Biochemist: The target is a DUF1850 domain-containing protein from Nonomuraea, possibly just one domain of it.

Its sequence is: MAALGTGGDAGRPTVNGLPVVAGTFSIAYVHSVYRAPSAEVFTVEGTRFTMRAVVSLSGGVLDYYALEGERARLPGGAYVLRPAEPATYEELTLLATPIGRRTLVSGGRCLPLYPERGAREVRLALALAQPAPGVPCPGVFAALQPVLLLEHPVQPR

The starting 93-residue minibinder is: MTRSEEKLELLIEAVENSDAEVVDEVDADPPQIVVRRDGGEVLVNFSSGLIVVALPGSARVLGRFSYEEMKERYGFDEEALEAIFELLREAAR

A model of the two together, with the target as the first chain:
């Protein structure tokens, strides 16, 4: 039911204020055990979002999801897991810390979710809203950016 | 020295006396560990009177215990580990 492109300014699809570009967003993070830049890639379906892939610079990170699916190594060296039965959420509550550095990513723009110190529980939710500008993405995620920007189904080419 | 650090140490001791394993420990503010048992893993974070249990990969929160609840019901020992891993089993259902 996205109100995108209505003549009035009814707001745009956002995830926690970050504009959702091309119907997708990711949660980038640094994995607590492997210390590897990783991400979960979602598609947006109205007020819901579905995890379509997990990507990481370390293949071991994929095992933490305990999911059946197709695994591959992408050009550039990242590993991907595409779940056989992707999970769909109306909301998620995440534990955000400066160690894991969980950060929303869409359209090459970022929104860090974690506090400077301590921990914060962050609820992810879609809303039609006035978007807040994202920030440049942290450098720790630079190696993931090409994969996150190419998370369209162009692989069959 | 801090209340969180004392409770973390108690839980680590319980892990060491069990068939579980601490596979990561971060001496940060707040402290946290990742605990593995039978191929399942949980992240346990000790923040401001709460013990937050999450998936180590996705950081999805599975549940919470207050320090008082953990002390009174589970004793920061083997029963605490069982309660923590029950959250994982419920989520994996």
């Amino acid at each position: 039911m996205a109100a995108l492109g209505t003549g009035g300014d009814a707001g745009r699809p956002t995830v926690n204020g970050l504009p959702v570009v091309a119907g997708t967003f990711s949660i980038a993070y640094v994995h607590s055990v492997y210390r590897a830049p990783s991400a979960e890639v979602f598609t947006v379906e109205g007020t819901r979002f579905t995890m379509r892939a997990v990507v990481s610079l370390s293949g071991g990170v994929l095992d933490y999801y305990a999911l059946e699916g197709e695994r591959a190594r992408l050009p550039g060296g990242a590993y991907v897991l595409r779940p056989a039965e992707p999970a769909t959420y109306e909301e998620l509550t995440l534990l955000a810390t400066p160690i894991g550095r969980r950060t929303l990513v869409s359209g090459g723009r970022c929104l860090p979710l974690y506090p400077e110190r301590g921990a914060r529980e962050v609820r992810l939710a879609l809303a039609l809203a006035q978007p807040a500008p994202g920030v440049p993405c942290p450098g720790v995620f630079a190696a993931l950016q090409p994969v996150l920007l190419l998370e369209h189904p162009v692989q069959p080419r | 020295m801090t209340r969180s650090e004392e409770k973390l140490e108690l839980l680590i001791e319980a892990v060491e006396n069990s068939d579980a394993e601490v596979v990561d420990e971060v001496d940060a503010d707040p402290p946290q560990i990742v605990v593995r048992r039978d191929g399942g893993e949980v992240l346990v974070n000790f923040s401001s009177g709460l013990i937050v249990v999450a998936l180590p990969g996705s950081a999805r929160v599975l549940g919470r215990f207050s320090y008082e609840e953990m002390k009174e019901r589970y004793g920061f020992d083997e029963e605490a580990l069982e309660a923590i891993f029950e959250l994982l089993r419920e989520a994996a259902r």

Where do they meet?

Structural biologist: The site includes the target's L92–L95 strand, its E121, its helical Y64 and Y65, and loop residues such as S32, V33 and R102. Every structure and effect here is computed, and none is confirmed by experiment.

Biochemist: With the starting binder as the reference, is E41M plus P56D tolerated?

Structural biologist: No, predicted affinity falls sharply. Binder E41 and P56 both rest against target Y64, and the mutant has no reliable placement. Aspartate may suit that aromatic surface poorly, but either mutation could be responsible.

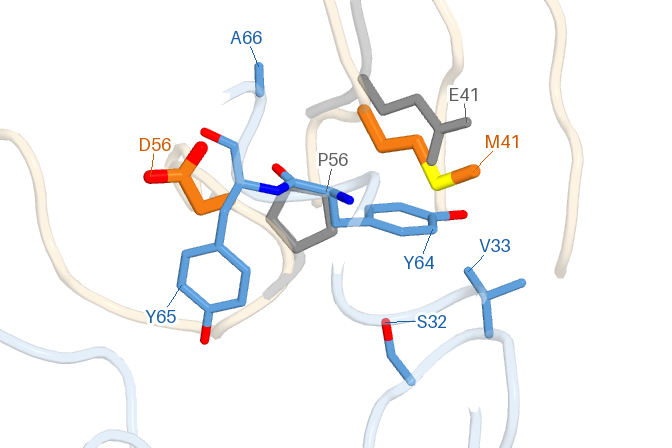
P56D and E41M overlaid on the reference pose near target Y64, with old side chains gray, new ones orange and target residues blue. Here and below, any dashes link polar atoms that lie close in one sampled model; the text goes by what most predictions agree on, which may be fewer bonds.

Biochemist: Would I regret ordering K7M with A59F?

Structural biologist: Probably; modelled binding gets much worse. Binder K7 has no stable target contact, while A59 pairs its backbone with target L95 and lies against target R102. The mutant's position is too uncertain to reveal a cause.

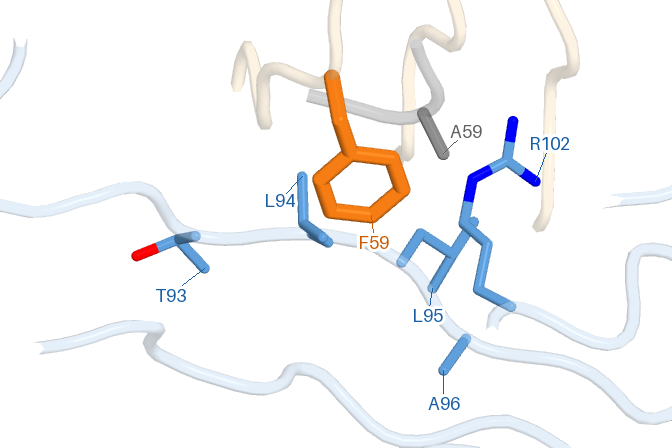
A59F overlaid on the reference pose beside target L95 and R102.

Biochemist: How would you describe the impact of V34N with R73K?

Structural biologist: Positive, the prediction says, so this becomes the reference. Binder position 34 goes from grazing target S32 to grazing target Y64, and helical position 73 has no lasting contact either way. Those contacts don't explain the gain.

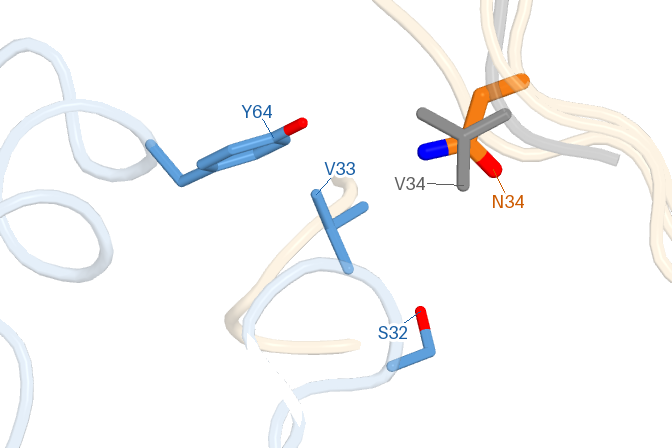
V34N near target S32, V33 and Y64.

Biochemist: Does D24P with E41N tighten or loosen the modelled complex?

Structural biologist: It loosens it greatly. Binder D24 brushes target S32 and V33, and binder E41 leans on target Y64; the mutant finds no convincing pose. Proline lacks a backbone NH and might disturb the first strand, though its effect isn't isolated.

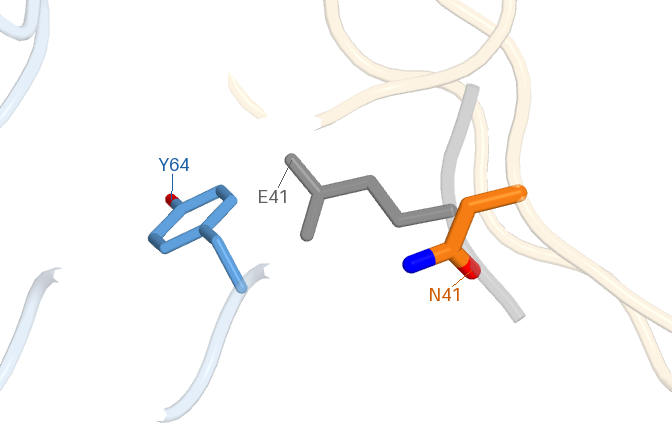
E41N overlaid on the reference pose beside target Y64.

Biochemist: Is L43K with R64E tolerated without loss of affinity?

Structural biologist: No, a large loss is predicted, with no dependable pose. Binder L43 lightly touches target L95, and binder R64 forms a salt bridge with target E121. Reversing that charge plausibly brings repulsion, while lysine puts a charge near a hydrophobic patch.

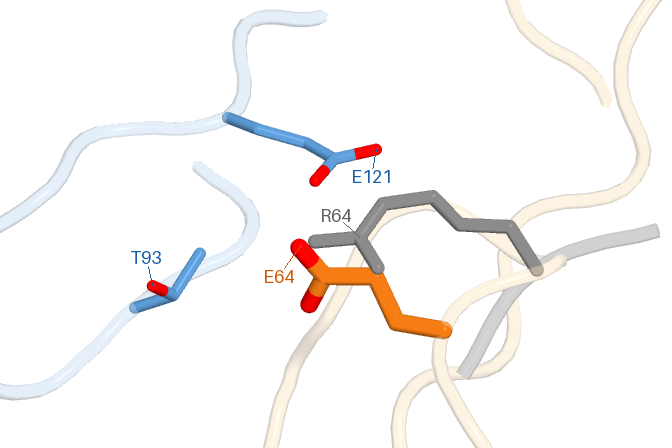
R64E overlaid on the reference pose near target T93 and E121.

Biochemist: Is E41Y with P56Y something I'd regret ordering?

Structural biologist: Probably; expected binding is weaker. Both binder positions keep touching target Y64, and binder V23 joins them. The new Y56 also reaches target H31 and V33 and hydrogen-bonds to target S32. The added contacts leave the decline unexplained.

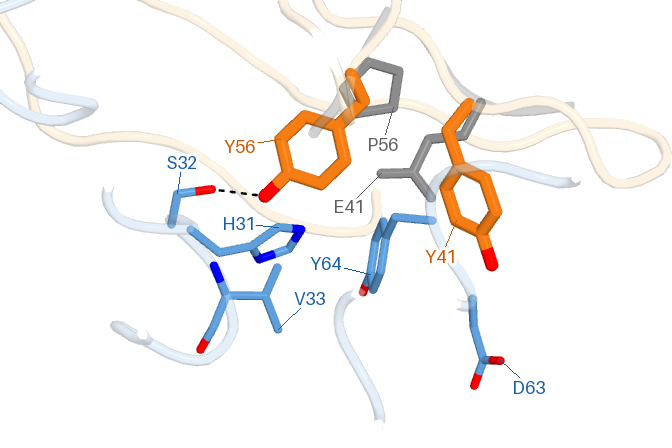
P56Y and E41Y among target H31, S32, V33 and Y64.

Biochemist: What is the impact of G57I with S58T?

Structural biologist: Negative, by the prediction. Both binder loop residues keep their backbone hydrogen bonds to target R102. I57 now meets target H31, Y64 and Y65, and T58 meets target E40 and Y65. However, binder E41 and P56 come off target Y64, so the added bulk may displace existing packing.

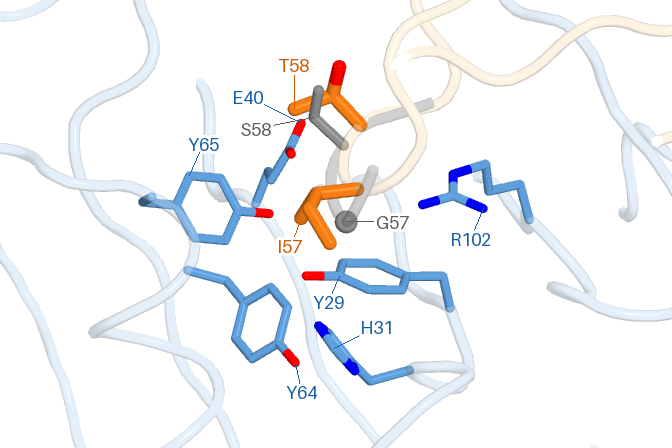
G57I and S58T near target H31, E40, Y64, Y65 and R102.

Biochemist: In the model, does V52S with A59D tighten or loosen the complex?

Structural biologist: It loosens it severely, leaving the arrangement uncertain. Binder V52 and A59 both cover target L95, and A59 also touches target R102. Aspartate might seem a match for that arginine, but two polar replacements probably make a poor cover for leucine.

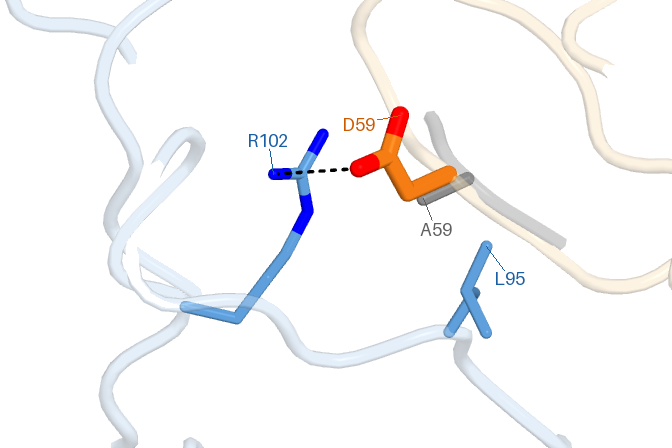
A59D beside target L95 and R102.

Biochemist: Does affinity survive G57Y with S58N?

Structural biologist: No, computed affinity drops steeply. Binder Y57 lies against target Y64 and Y65, keeping the backbone bond to target R102 and adding one to Y65. But binder position 58 loses its bond to R102, and binder E41 leaves Y64. The loop may be too crowded.

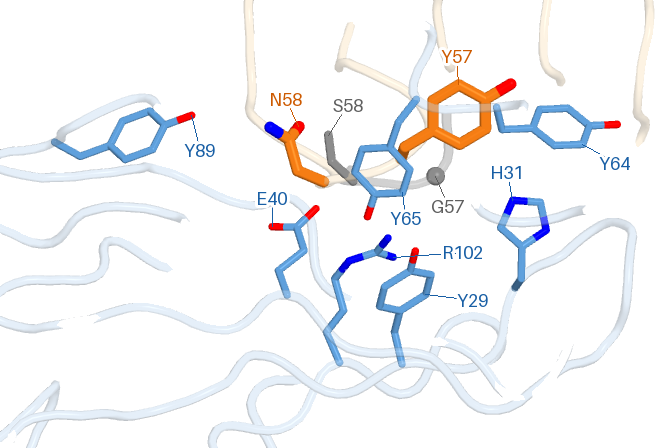
G57Y and S58N near target Y64, Y65 and R102.

Biochemist: Would I regret ordering S4D with D29S?

Structural biologist: No, predicted binding improves, and both mutations join the reference. Binder position 4 has no persistent contact before or after, and position 29 gives up a faint touch on target G118. The interface offers no clear reason.

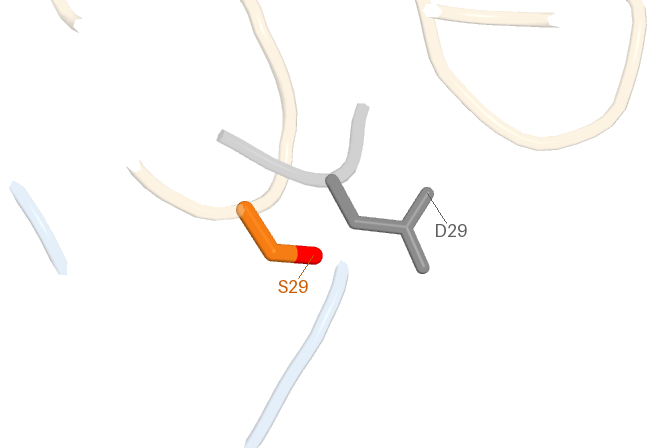
D29S, with no target residue close enough to draw.

Biochemist: How would you describe the effect of P56V with G57Y?

Structural biologist: Strongly negative in the model. Binder V56 only skims target Y64, where proline sits snugly. Y57 contacts target Y64 and Y65 and retains its backbone bond to target R102, but binder D24 and Q32 lose their packing against target V33 and I99, respectively. Again, enlarging the glycine accompanies losses elsewhere.

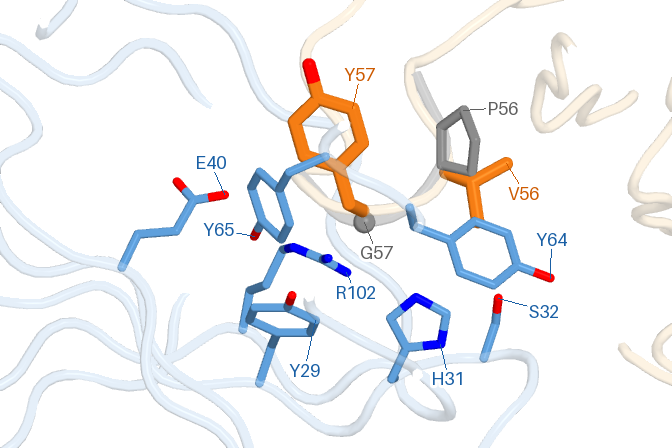
G57Y and P56V near target S32, Y64, Y65 and R102.

Biochemist: Does N45E with P56K tighten or loosen things?

Structural biologist: The modelled complex is far looser, with no trustworthy pose. In the reference, binder N45 sits against target L95, and binder P56 against target Y64. Charges may be unwelcome on those largely nonpolar surfaces, though I can't separate the two.

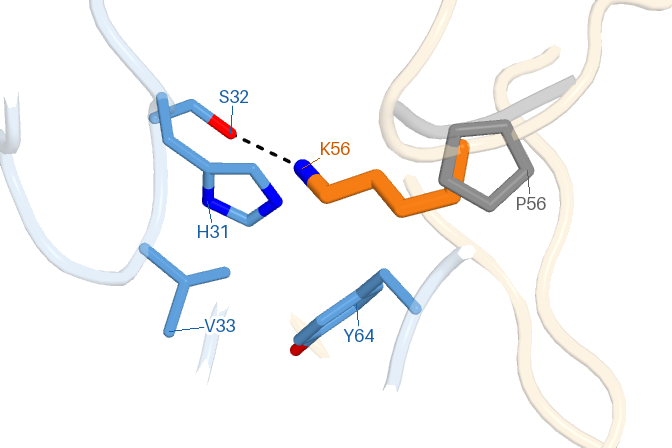
P56K overlaid on the reference pose near target H31, S32, V33 and Y64.

Biochemist: Is A59R with K71E tolerated?

Structural biologist: Yes, and predicted affinity even improves, making this the reference. Binder R59 keeps alanine's backbone pairing with target L95 and its packing against target L95 and R102. It adds a hydrogen bond to target S32, though it also brings positive charge near R102. Binder position 71 makes no steady contact either way.

Elsewhere, binder G57 gains backbone bonds to target Y64 and Y65, and binder P30 reaches target T97. Binder V26 and Q32 release target I99, and binder P56 releases Y64. The new bonds may outweigh those costs, but K71E could also contribute.

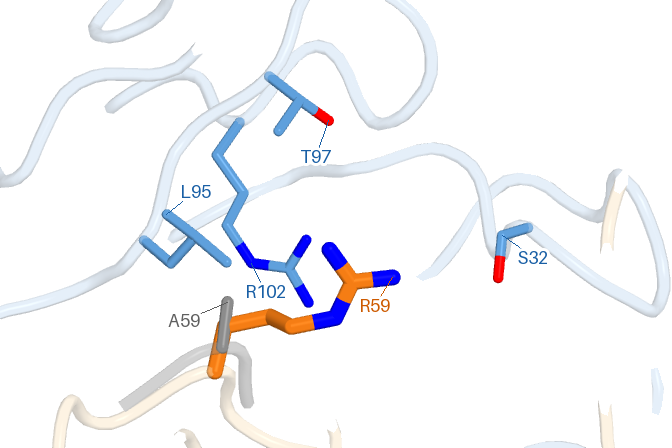
A59R among target S32, L95, T97 and R102.

Biochemist: Binding-wise, would I regret Q32E with R59F?

Structural biologist: Not really; predicted binding is about unchanged, and the reference stays. Binder position 32 still grazes target S32 and T97. F59 keeps the backbone pairing and packing, shedding both the bond to target S32 and the like charge near target R102, which may offset each other. Binder A28 gains target I99, while binder P30 loses target T97 and binder G57 its bond to target Y64. Phenylalanine can evidently fit here, so the earlier A59F result may reflect K7M or the different background.

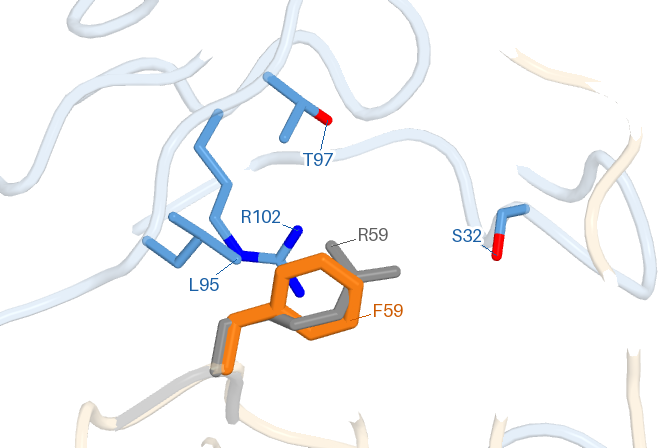
R59F, from the mutant with Q32E, near target S32, L95, T97 and R102.

Biochemist: And the impact of P30A with R59F?

Structural biologist: Very negative, according to the prediction. F59 again holds target L95 and R102, but binder A30 loses proline's contacts with target T97, G118 and A119. Binder S58 gains a backbone bond to R102, and binder G57 loses one to target Y65. Since F59 is tolerated alongside Q32E, P30A is the likelier cause, perhaps through lost packing and loop rigidity.

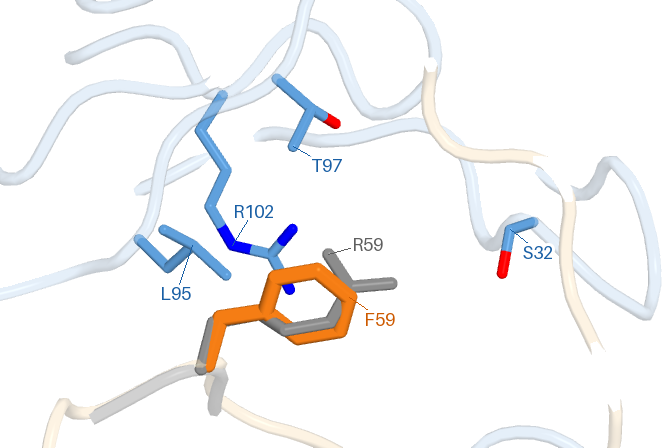
R59F, from the mutant with P30A, near target S32, L95, T97 and R102.

Biochemist: Does P30N with R59W tighten or loosen the complex?

Structural biologist: Neither; modelled binding is about the same, so the reference stands. Binder N30 loses target T97 and just brushes target G118 and A119. W59 drops the bond to target S32 but keeps the backbone pairing and covers target L95, T97 and R102. Tryptophan may compensate at T97, or asparagine may suit the loop better than alanine; either way, proline isn't indispensable.

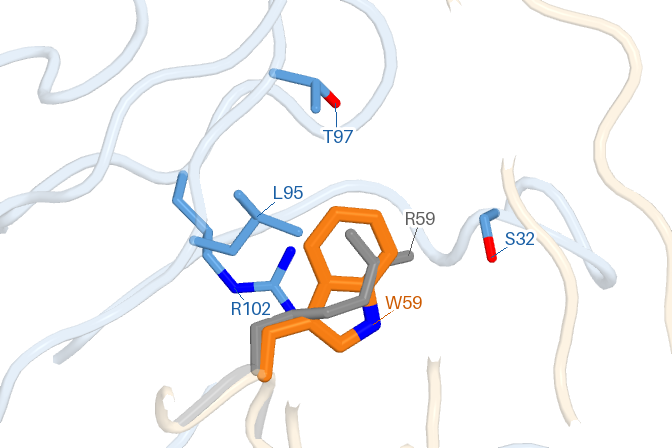
R59W beside target S32, L95, T97 and R102.

Biochemist: Which design comes out best overall?

Structural biologist: The one carrying S4D, D29S, V34N, A59R, K71E and R73K. It is predicted to bind far better than the start, with a confidently modelled interface.

Its sequence is: MTRDEEKLELLIEAVENSDAEVVDEVDASPPQINVRRDGGEVLVNFSSGLIVVALPGSRRVLGRFSYEEMEEKYGFDEEALEAIFELLREAAR

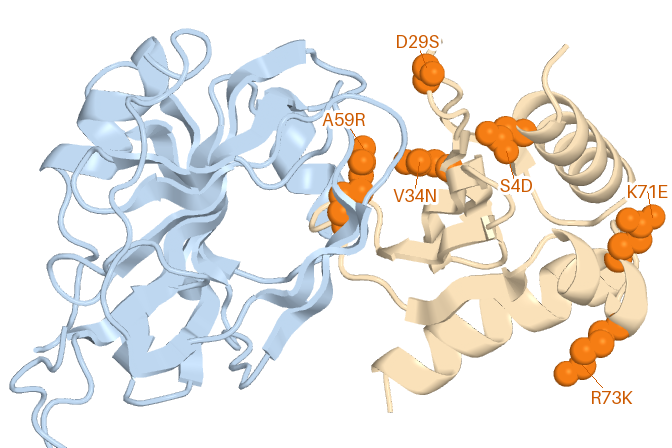
The final complex, with the target pale blue, the binder pale orange and side chains that differ from the start as orange spheres.

Biochemist: So what does this target want from a binder?

Structural biologist: The predictions favor backbone pairing from binder positions 59 and 61 to target L95 and T93, with binder N45, V52 and V61 packed around that leucine. They favor keeping binder R64 opposite target E121, and binder D24 against target V33 and Y64.

On the binder, position 59 suits arginine, and accepts aromatics in some combinations. Glycine is preferred at 57, where its backbone bonds to target Y64, Y65 and R102. Proline is the safest choice at 56, and also at 30, which faces target T97, G118 and A119.

The predictions argue against acidic residues around target L95, reversing binder R64's charge, alanine at binder position 30, and bulk at 57, even when it adds contacts. Because the mutations come in pairs, each single-position preference remains an inference.